Client: An arginine on one helix of my target, the 2-oxo-4-hydroxy-4-carboxy-5-ureidoimidazoline decarboxylase from Hyoosella, faces the acidic side of a 69-residue minibinder.

The target is: MRFSSEVTVTRARLDAFNALPYDDAVAELHRCCSSRRWATSVAAARPYSSVNELLNGAQEAFTGLSDADYREGVAGHPRIGDRTATGHSSSEQAHVATAGRELIGELTRKNEQYEARFGFVYLVFAHGRRADELLAILNERLENEQPAEWHNACEELVKITLHRIRQLVSD

The starting binder is: QKDMTFYELMMEYFAAEEKDIKAKYKNGELSKEEAEKKLAKLQSNKEKFKKAYKENGGDSISGFQEFLQ

Predicted structure:
Amino acid sequence: MRFSSEVTVTRARLDAFNALPYDDAVAELHRCCSSRRWATSVAAARPYSSVNELLNGAQEAFTGLSDADYREGVAGHPRIGDRTATGHSSSEQAHVATAGRELIGELTRKNEQYEARFGFVYLVFAHGRRADELLAILNERLENEQPAEWHNACEELVKITLHRIRQLVSD
Amino acid sequence: QKDMTFYELMMEYFAAEEKDIKAKYKNGELSKEEAEKKLAKLQSNKEKFKKAYKENGGDSISGFQEFLQ
């Protein structure tokens, strides 16, 4: 059972978000998803009568986005595959192998493979999930055709965005 | 190990790297200055990862390689 003070803090944060100047609201939303059209659409539809109304409005705002808008949203997430890692290149692999280092190495290699194959970041809603589960999902998604995988990435963008909105108004 | 969260995996990575650097100093493979430089960089990367992870709500693993050595 939640304490009354926690419910009061959540409502106050929603009220504060609704009361932000437009440009400030867009900036907050842009940290949730880097699609400018999405951020401006959600900000323009304020005020929201509840957190659920905000989440519904945020989800609805994705239905109006073009493919380019989705790509802008996905591009707001950092990529691995084009970076040169000075400490973990294949020529500088660790001297002591542990299960954790092996899992990080495999995640790195598979993320690089994913980005090379599809041209965008491996985007996955990861909150609270196990590292081996995230690798298993990555291995499965590596086998998808390009259009199916783009659809998956867009769905994950929405999940990540809605989670970030919950944090914006509940924290 | 396979049942740990991604955050826990990264914390174990940083701990293992620290242990390796200290062992190399003790065994003479690294000078004091070399070991101190590597430990400082490692601690800096660890703190940057923790900050980034907290700020994105732990909701993505994208870009994690920038925090590896």
């Amino acid at each position: 059972m939640r304490f009354s003070s926690e419910v009061t803090v959540t409502r106050a944060r929603l009220d504060a978000f609704n009361a932000l100047p437009y440009d400030d609201a867009v900036a907050e939303l842009h940290r949730c998803c880097s699609s400018r059209r999405w951020a401006t659409s959600v900000a323009a539809a304020r005020p929201y009568s509840s957190v659920n109304e905000l989440l519904n409005g945020a989800q609805e705002a994705f239905t109006g986005l073009s493919d380019a808008d989705y790509r802008e949203g996905v591009a707001g997430h950092p990529r691995i595959g084009d970076r040169t890692a000075t400490g973990h290149s294949s020529s500088e692999q660790a001297h002591v192998a542990t299960a954790g280092r092996e899992l990080i190495g495999e995640l790195t290699r598979k993320n690089e493979q994913y980005e090379a194959r599809f041209g965008f970041v491996y985007l996955v809603f990861a909150h609270g999930r196990r590292a081996d589960e995230l690798l298993a999902i990555l291995n499965e998604r590596l086998e998808n055709e390009q259009p199916a995988e783009w659809h998956n990435a867009c769905e994950e963008l929405v999940k990540i965005t809605l989670h970030r909105i919950r944090q914006l108004v509940s924290d | 190990q396979k049942d740990m969260t991604f955050y826990e995996l990264m914390m174990e990575y940083f701990a293992a790297e620290e242990k390796d650097i200290k062992a190399k100093y003790k065994n003479g493979e690294l000078s004091k200055e070399e070991a101190e430089k590597k430990l400082a960089k490692l601690q800096s990367n660890k703190e940057k990862f923790k900050k980034a992870y907290k700020e994105n709500g732990g909701d993505s693993i994208s870009g994690f390689q920038e925090f590896l050595q």

How do they meet?

Consultant: That arginine, R101, forms salt bridges with E17 and D20 on the binder's first helix, which also covers target I104. The binder's C-terminal loop runs past target R164, H127 and P78. Positions up to 69 here are the binder's, and higher ones the target's. All structures and outcomes are computed, with nothing measured in a lab.

Client: Summarise what D3->Y/A16->D/Q65->P does to binding.

Consultant: Greatly reduced binding is predicted. Binder A16 hydrogen-bonds to target R101 through its backbone, Q65 rests on I80 and T108, and D3 is peripheral. The variant cannot be placed reliably, so the cause stays open.

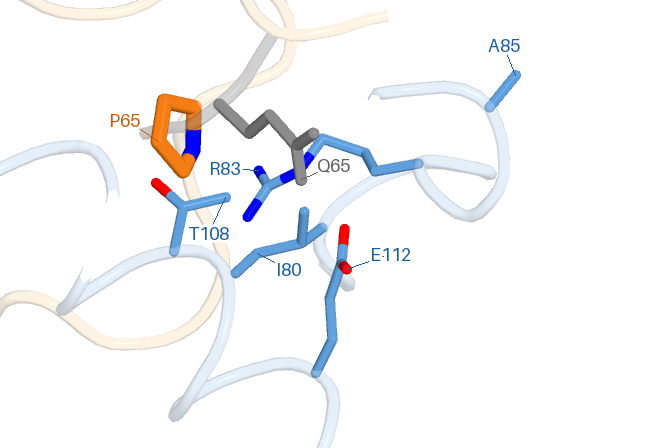
Q65->P near target I80 and T108, with the old side chain gray, the new one orange and target residues blue. Here and below, any dashes link polar atoms that lie close in one sampled model; the text goes by what most predictions agree on, which may be fewer bonds.

Client: Is binding lost with F6->M?

Consultant: Yes, predicted binding declines sharply. F6, on the first helix, lies against target L107, and methionine leaves no dependable pose. This patch may need a rigid aromatic ring.

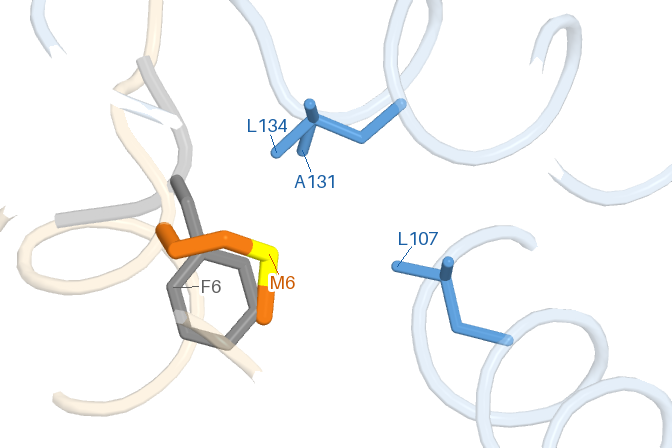
F6->M beside target L107, A131 and L134.

Client: Gain, loss or no change from N56->T?

Consultant: A predicted loss. N56, on the second helix, grazes target R164, and threonine also brushes H163 and Q167. Such faint contacts don't explain it.

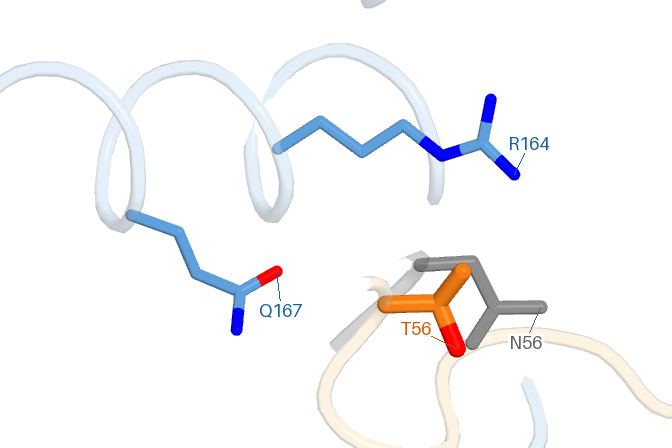
N56->T near target R164 and Q167.

Client: Does Q65->K improve on the best design so far?

Consultant: No, expected binding declines steeply. Glutamine sits against target I80 and T108, while the lysine variant has no convincing placement. A positive charge may be unwelcome beside nonpolar I80.

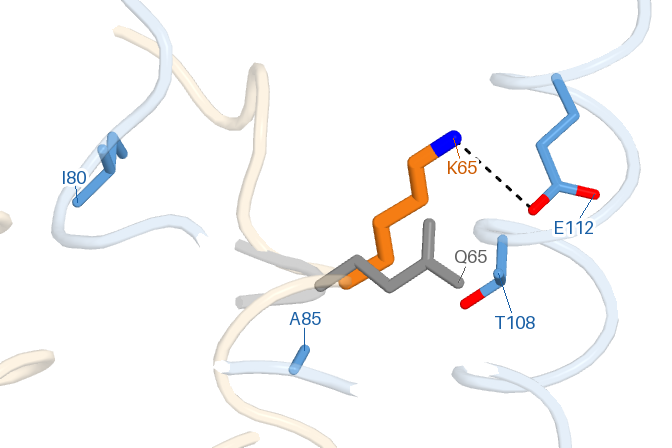
Q65->K with target I80, T108 and E112.

Client: Briefly: D59->F/Q65->T/E66->Y and binding?

Consultant: Predicted to impair it. Binder D59 loses its salt bridge to target R164 and backbone bond to A126, T65 keeps only T108, and Y66 has no lasting contact. The pose shifts too, so blaming the lost charge is tentative.

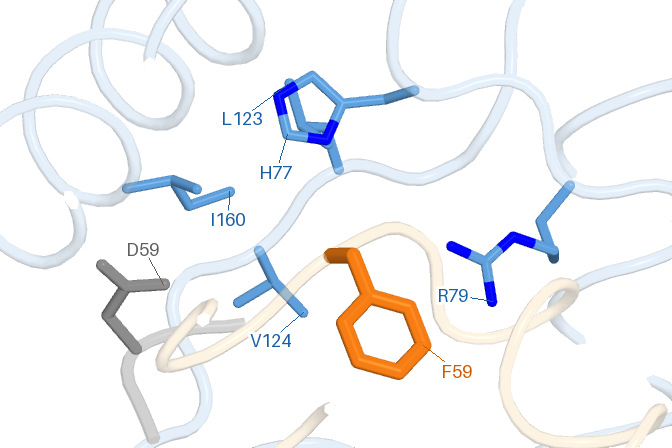
D59->F near target L123, V124 and I160, with the old binder laid onto the new pose.

Client: Sum up the effect of F6->N/L9->F/Y13->N.

Consultant: Much weaker modelled binding. The original residues cover target L103, I104 and L107, and no trustworthy pose emerges without them. Asparagines probably suit this oily surface poorly, and F9 may crowd it.

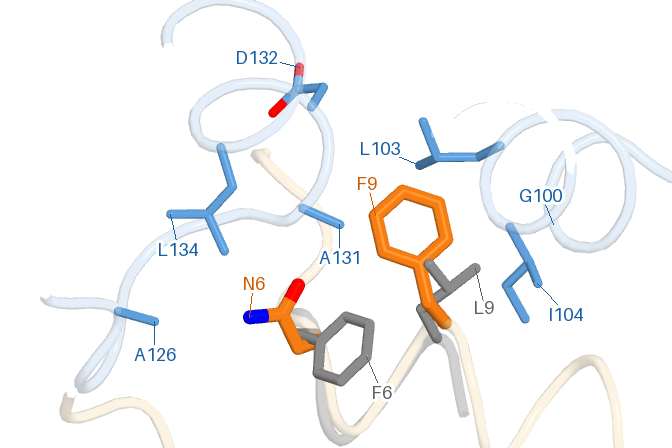
L9->F and F6->N near target L103, I104 and A131, with the variant laid onto the earlier pose.

Client: Is binding lost with Q69->Y?

Consultant: No, it's predicted to stay about the same. Neither terminal residue holds onto the target. Elsewhere, binder M10 gains target I104 and Q65 bonds to R79, while D20 loses its salt bridge. The mutation isn't kept.

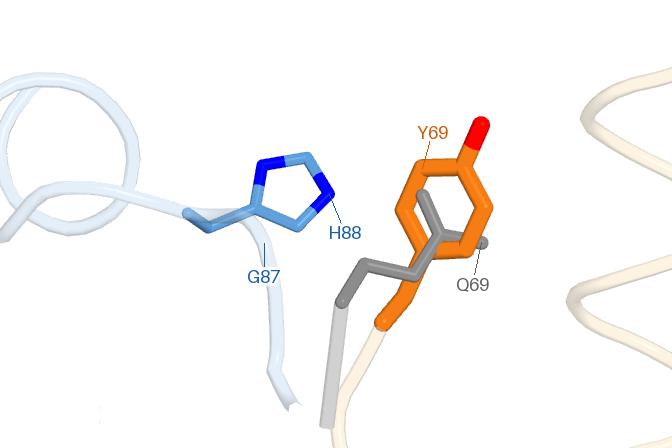
Q69->Y near target G87 and H88.

Client: Gain, loss or no change from K2->S/D3->H/Q65->L?

Consultant: Essentially no computed change, so the starting design stays. Binder positions 2 and 3 still only skim target R130. Leucine covers I80 and T108 as glutamine does, suggesting that position 65 can do without an amide.

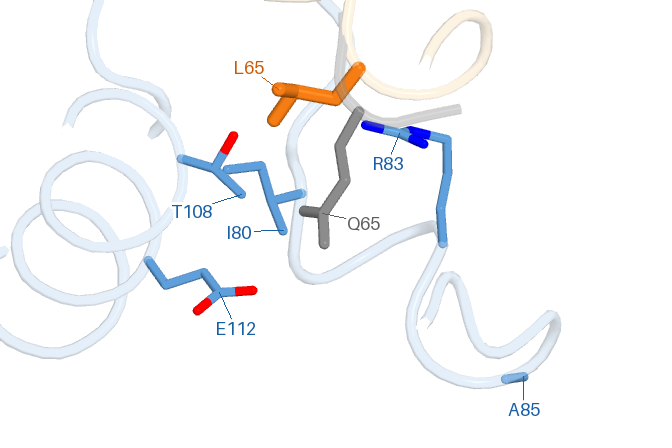
Q65->L with target I80 and T108.

Client: Does L9->A/S62->T/Q69->H bind better than the best design so far?

Consultant: Yes, predicted binding improves, and all three mutations carry forward. A9 keeps only target I104 among leucine's partners, but binder F6 and M10 now reach I104, and M4 reaches G100. T62 gives up serine's hydrogen bond to P78 while adding contact with H77 and V121. H69 hardly engages. Alanine may let the helix settle, and threonine's methyl may fill a hollow, but neither is tested alone.

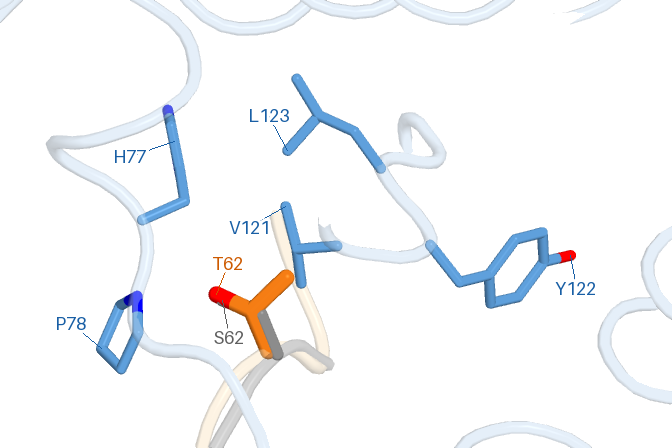
S62->T among target H77, P78 and V121.

Client: Briefly: Q65->P alone and binding?

Consultant: Expected to impair it severely. Proline loosens the contact with target I80, and despite new contacts elsewhere, binder G57 loses its bond to H127 and T62 leaves P78. Proline's constrained backbone probably distorts the loop.

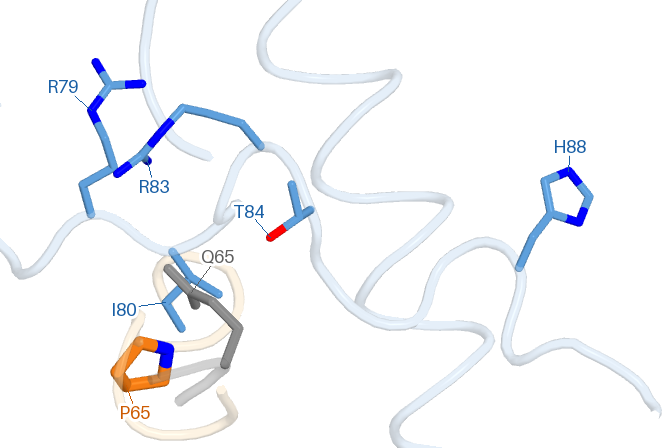
Q65->P near target R79 and I80.

Client: Summarise the consequence of N56->M/S60->N/L68->I.

Consultant: Reduced binding is predicted. M56 stays marginal and I68 still meets target I104. N60 gains a hydrogen bond to H77, but binder T62 and G63 both release P78, which looks like a poor trade.

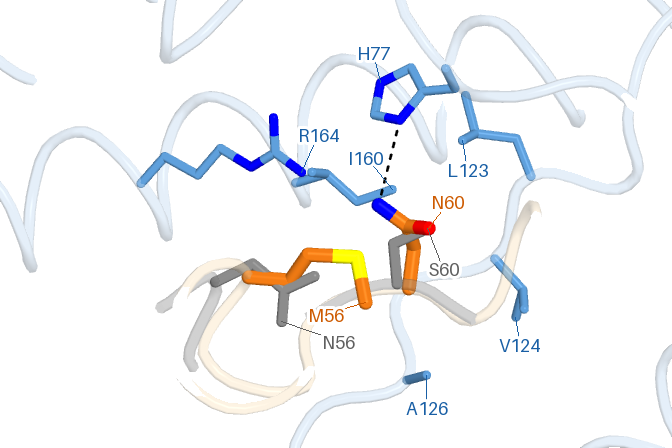
S60->N and N56->M with target H77 and R164.

Client: Is binding lost with K2->E/E12->N/T62->S?

Consultant: Yes, modelled binding falls a long way. E2 loses lysine's backbone bond to target R130, and N12 loses glutamate's hydrogen bonds to T98, A99 and G100. S62 regains its bond to P78, but binder G63 loses its own. Any of these could contribute.

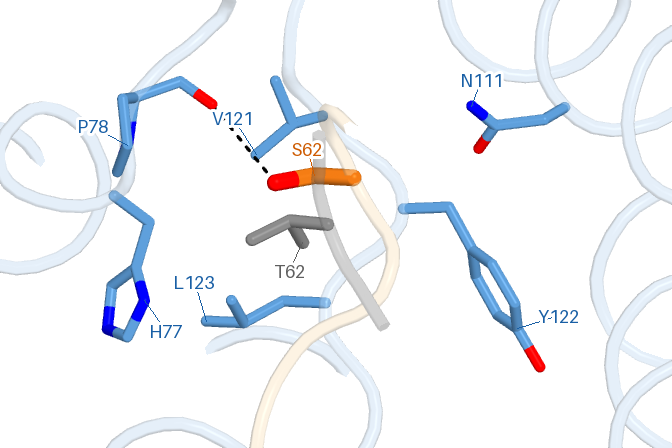
T62->S beside target H77, P78 and V121.

Client: Gain, loss or no change from E12->D?

Consultant: A predicted gain, making this the best design so far. Aspartate keeps the hydrogen bonds to target T98 and the G100 backbone, dropping the one to A99, while binder F64 gains I80. Carboxylates suit the exposed backbone amides where a helix begins, and the shorter side chain may be easier to hold there.

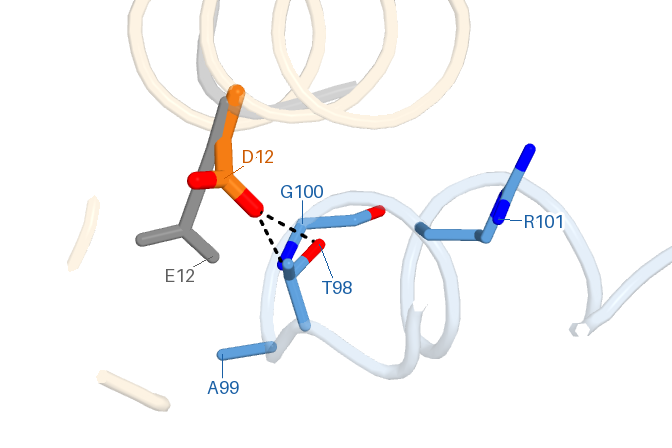
E12->D with target T98, A99 and G100.

Client: On this background, does F6->M improve on the best design so far?

Consultant: No, predicted binding again declines sharply. Methionine keeps target L107 but swaps I104 for A131 and L134, and the binder's loop loses contact with P78 and T108. The ring may help seat helix and loop together.

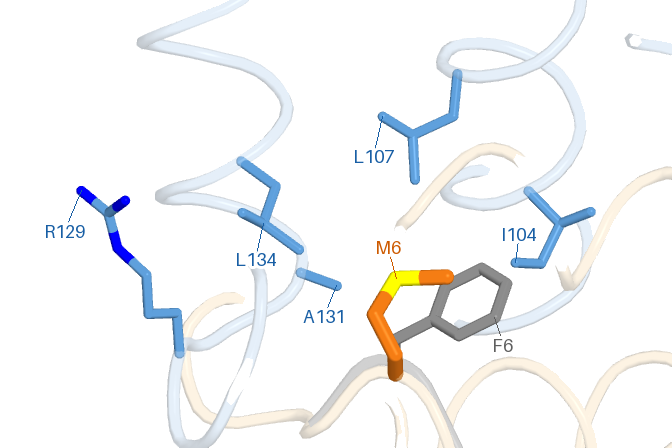
F6->M among target I104, L107, A131 and L134.

Client: Briefly: K19->F/D59->H/F64->L and binding?

Consultant: Computed to impair it badly. F19 still lies on target V96, but H59 loses the R164 salt bridge and A126 backbone bond, and L64 misses I80 and I104. The loop's bonds to H127 also go. Both replacements of D59 hint that its charge matters, though each comes with other mutations.

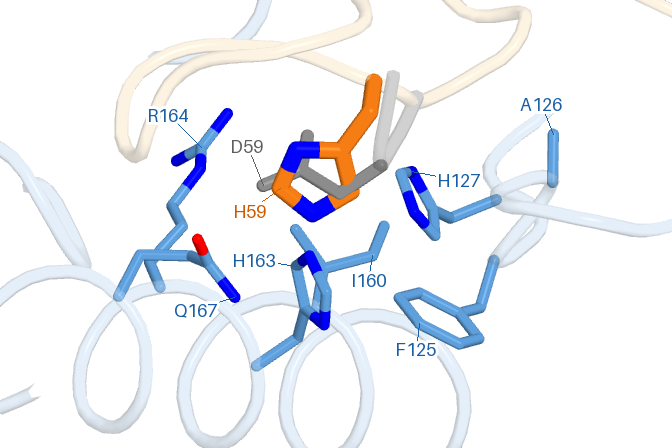
D59->H near target A126, I160 and R164.

Client: Sum up Y13->H/E17->Q/D20->A.

Consultant: Far weaker binding is expected. H13 keeps tyrosine's partners, target R101 and I104, but neutral Q17 and A20 cannot form salt bridges with R101. That lost charge pairing is the likeliest cause.

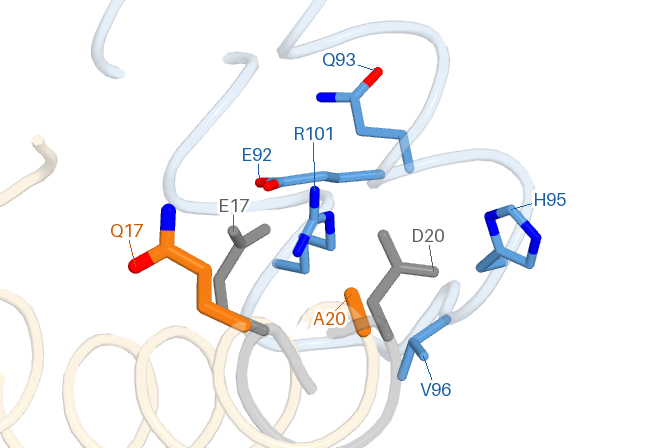
D20->A and E17->Q with target H95, V96 and R101.

Client: Is binding lost with A9->E/I61->A/T62->V?

Consultant: Yes, predicted binding drops heavily, leaving no credible pose to inspect. Glutamate would bring charge up to target I104, alanine would shrink I61's contact with Y122, V124 and L134, and valine would remove a hydroxyl near H77. Their effects can't be separated.

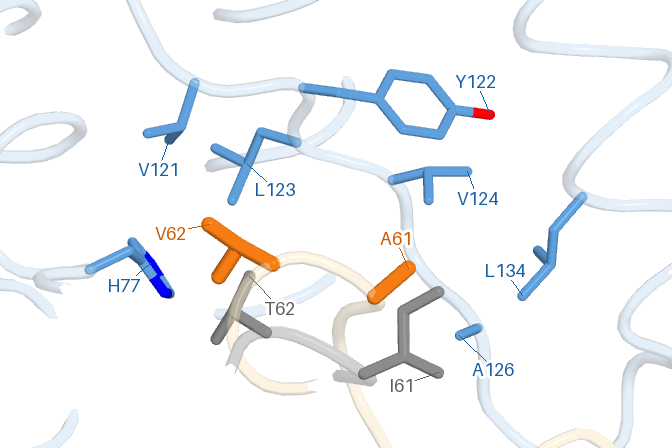
T62->V and I61->A among target H77, Y122, V124 and L134.

Client: Which design is best overall?

Consultant: The one carrying L9->A/E12->D/S62->T/Q69->H. It is predicted to bind far better than the start, with moderate confidence in its interface.

Its sequence is: QKDMTFYEAMMDYFAAEEKDIKAKYKNGELSKEEAEKKLAKLQSNKEKFKKAYKENGGDSITGFQEFLH

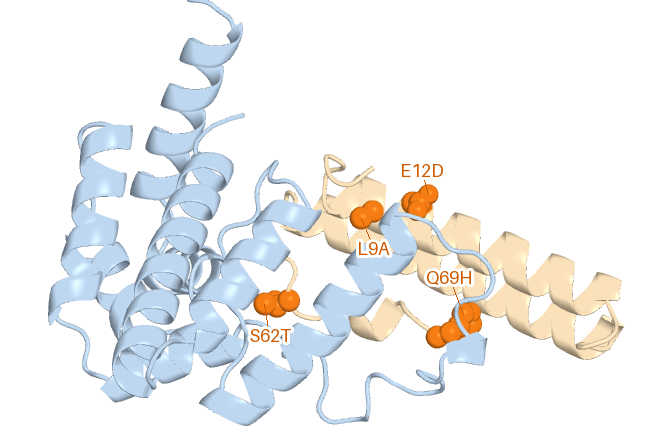
The final complex, with the target pale blue, the binder pale orange and side chains that differ from the start as orange spheres.

Client: What does this target want from a binder?

Consultant: The predictions favor a hydrophobic centre flanked by acids. On the binder's first helix, that means aromatic F6 against target I104 and L107, a short acid at 12 for T98 and G100, and probably a small residue at 9 and acids at 17 and 20 for R101.

In the loop, they favor D59 facing target R164, bulky nonpolar I61 and F64 against V124 and I80 respectively, and threonine at 62, although this rests on combined mutations. They also favor preserving the loop's backbone bonds to P78, A126 and H127. They argue against methionine at 6, threonine at 56, proline or lysine at 65, and combinations that strip away the interface acids.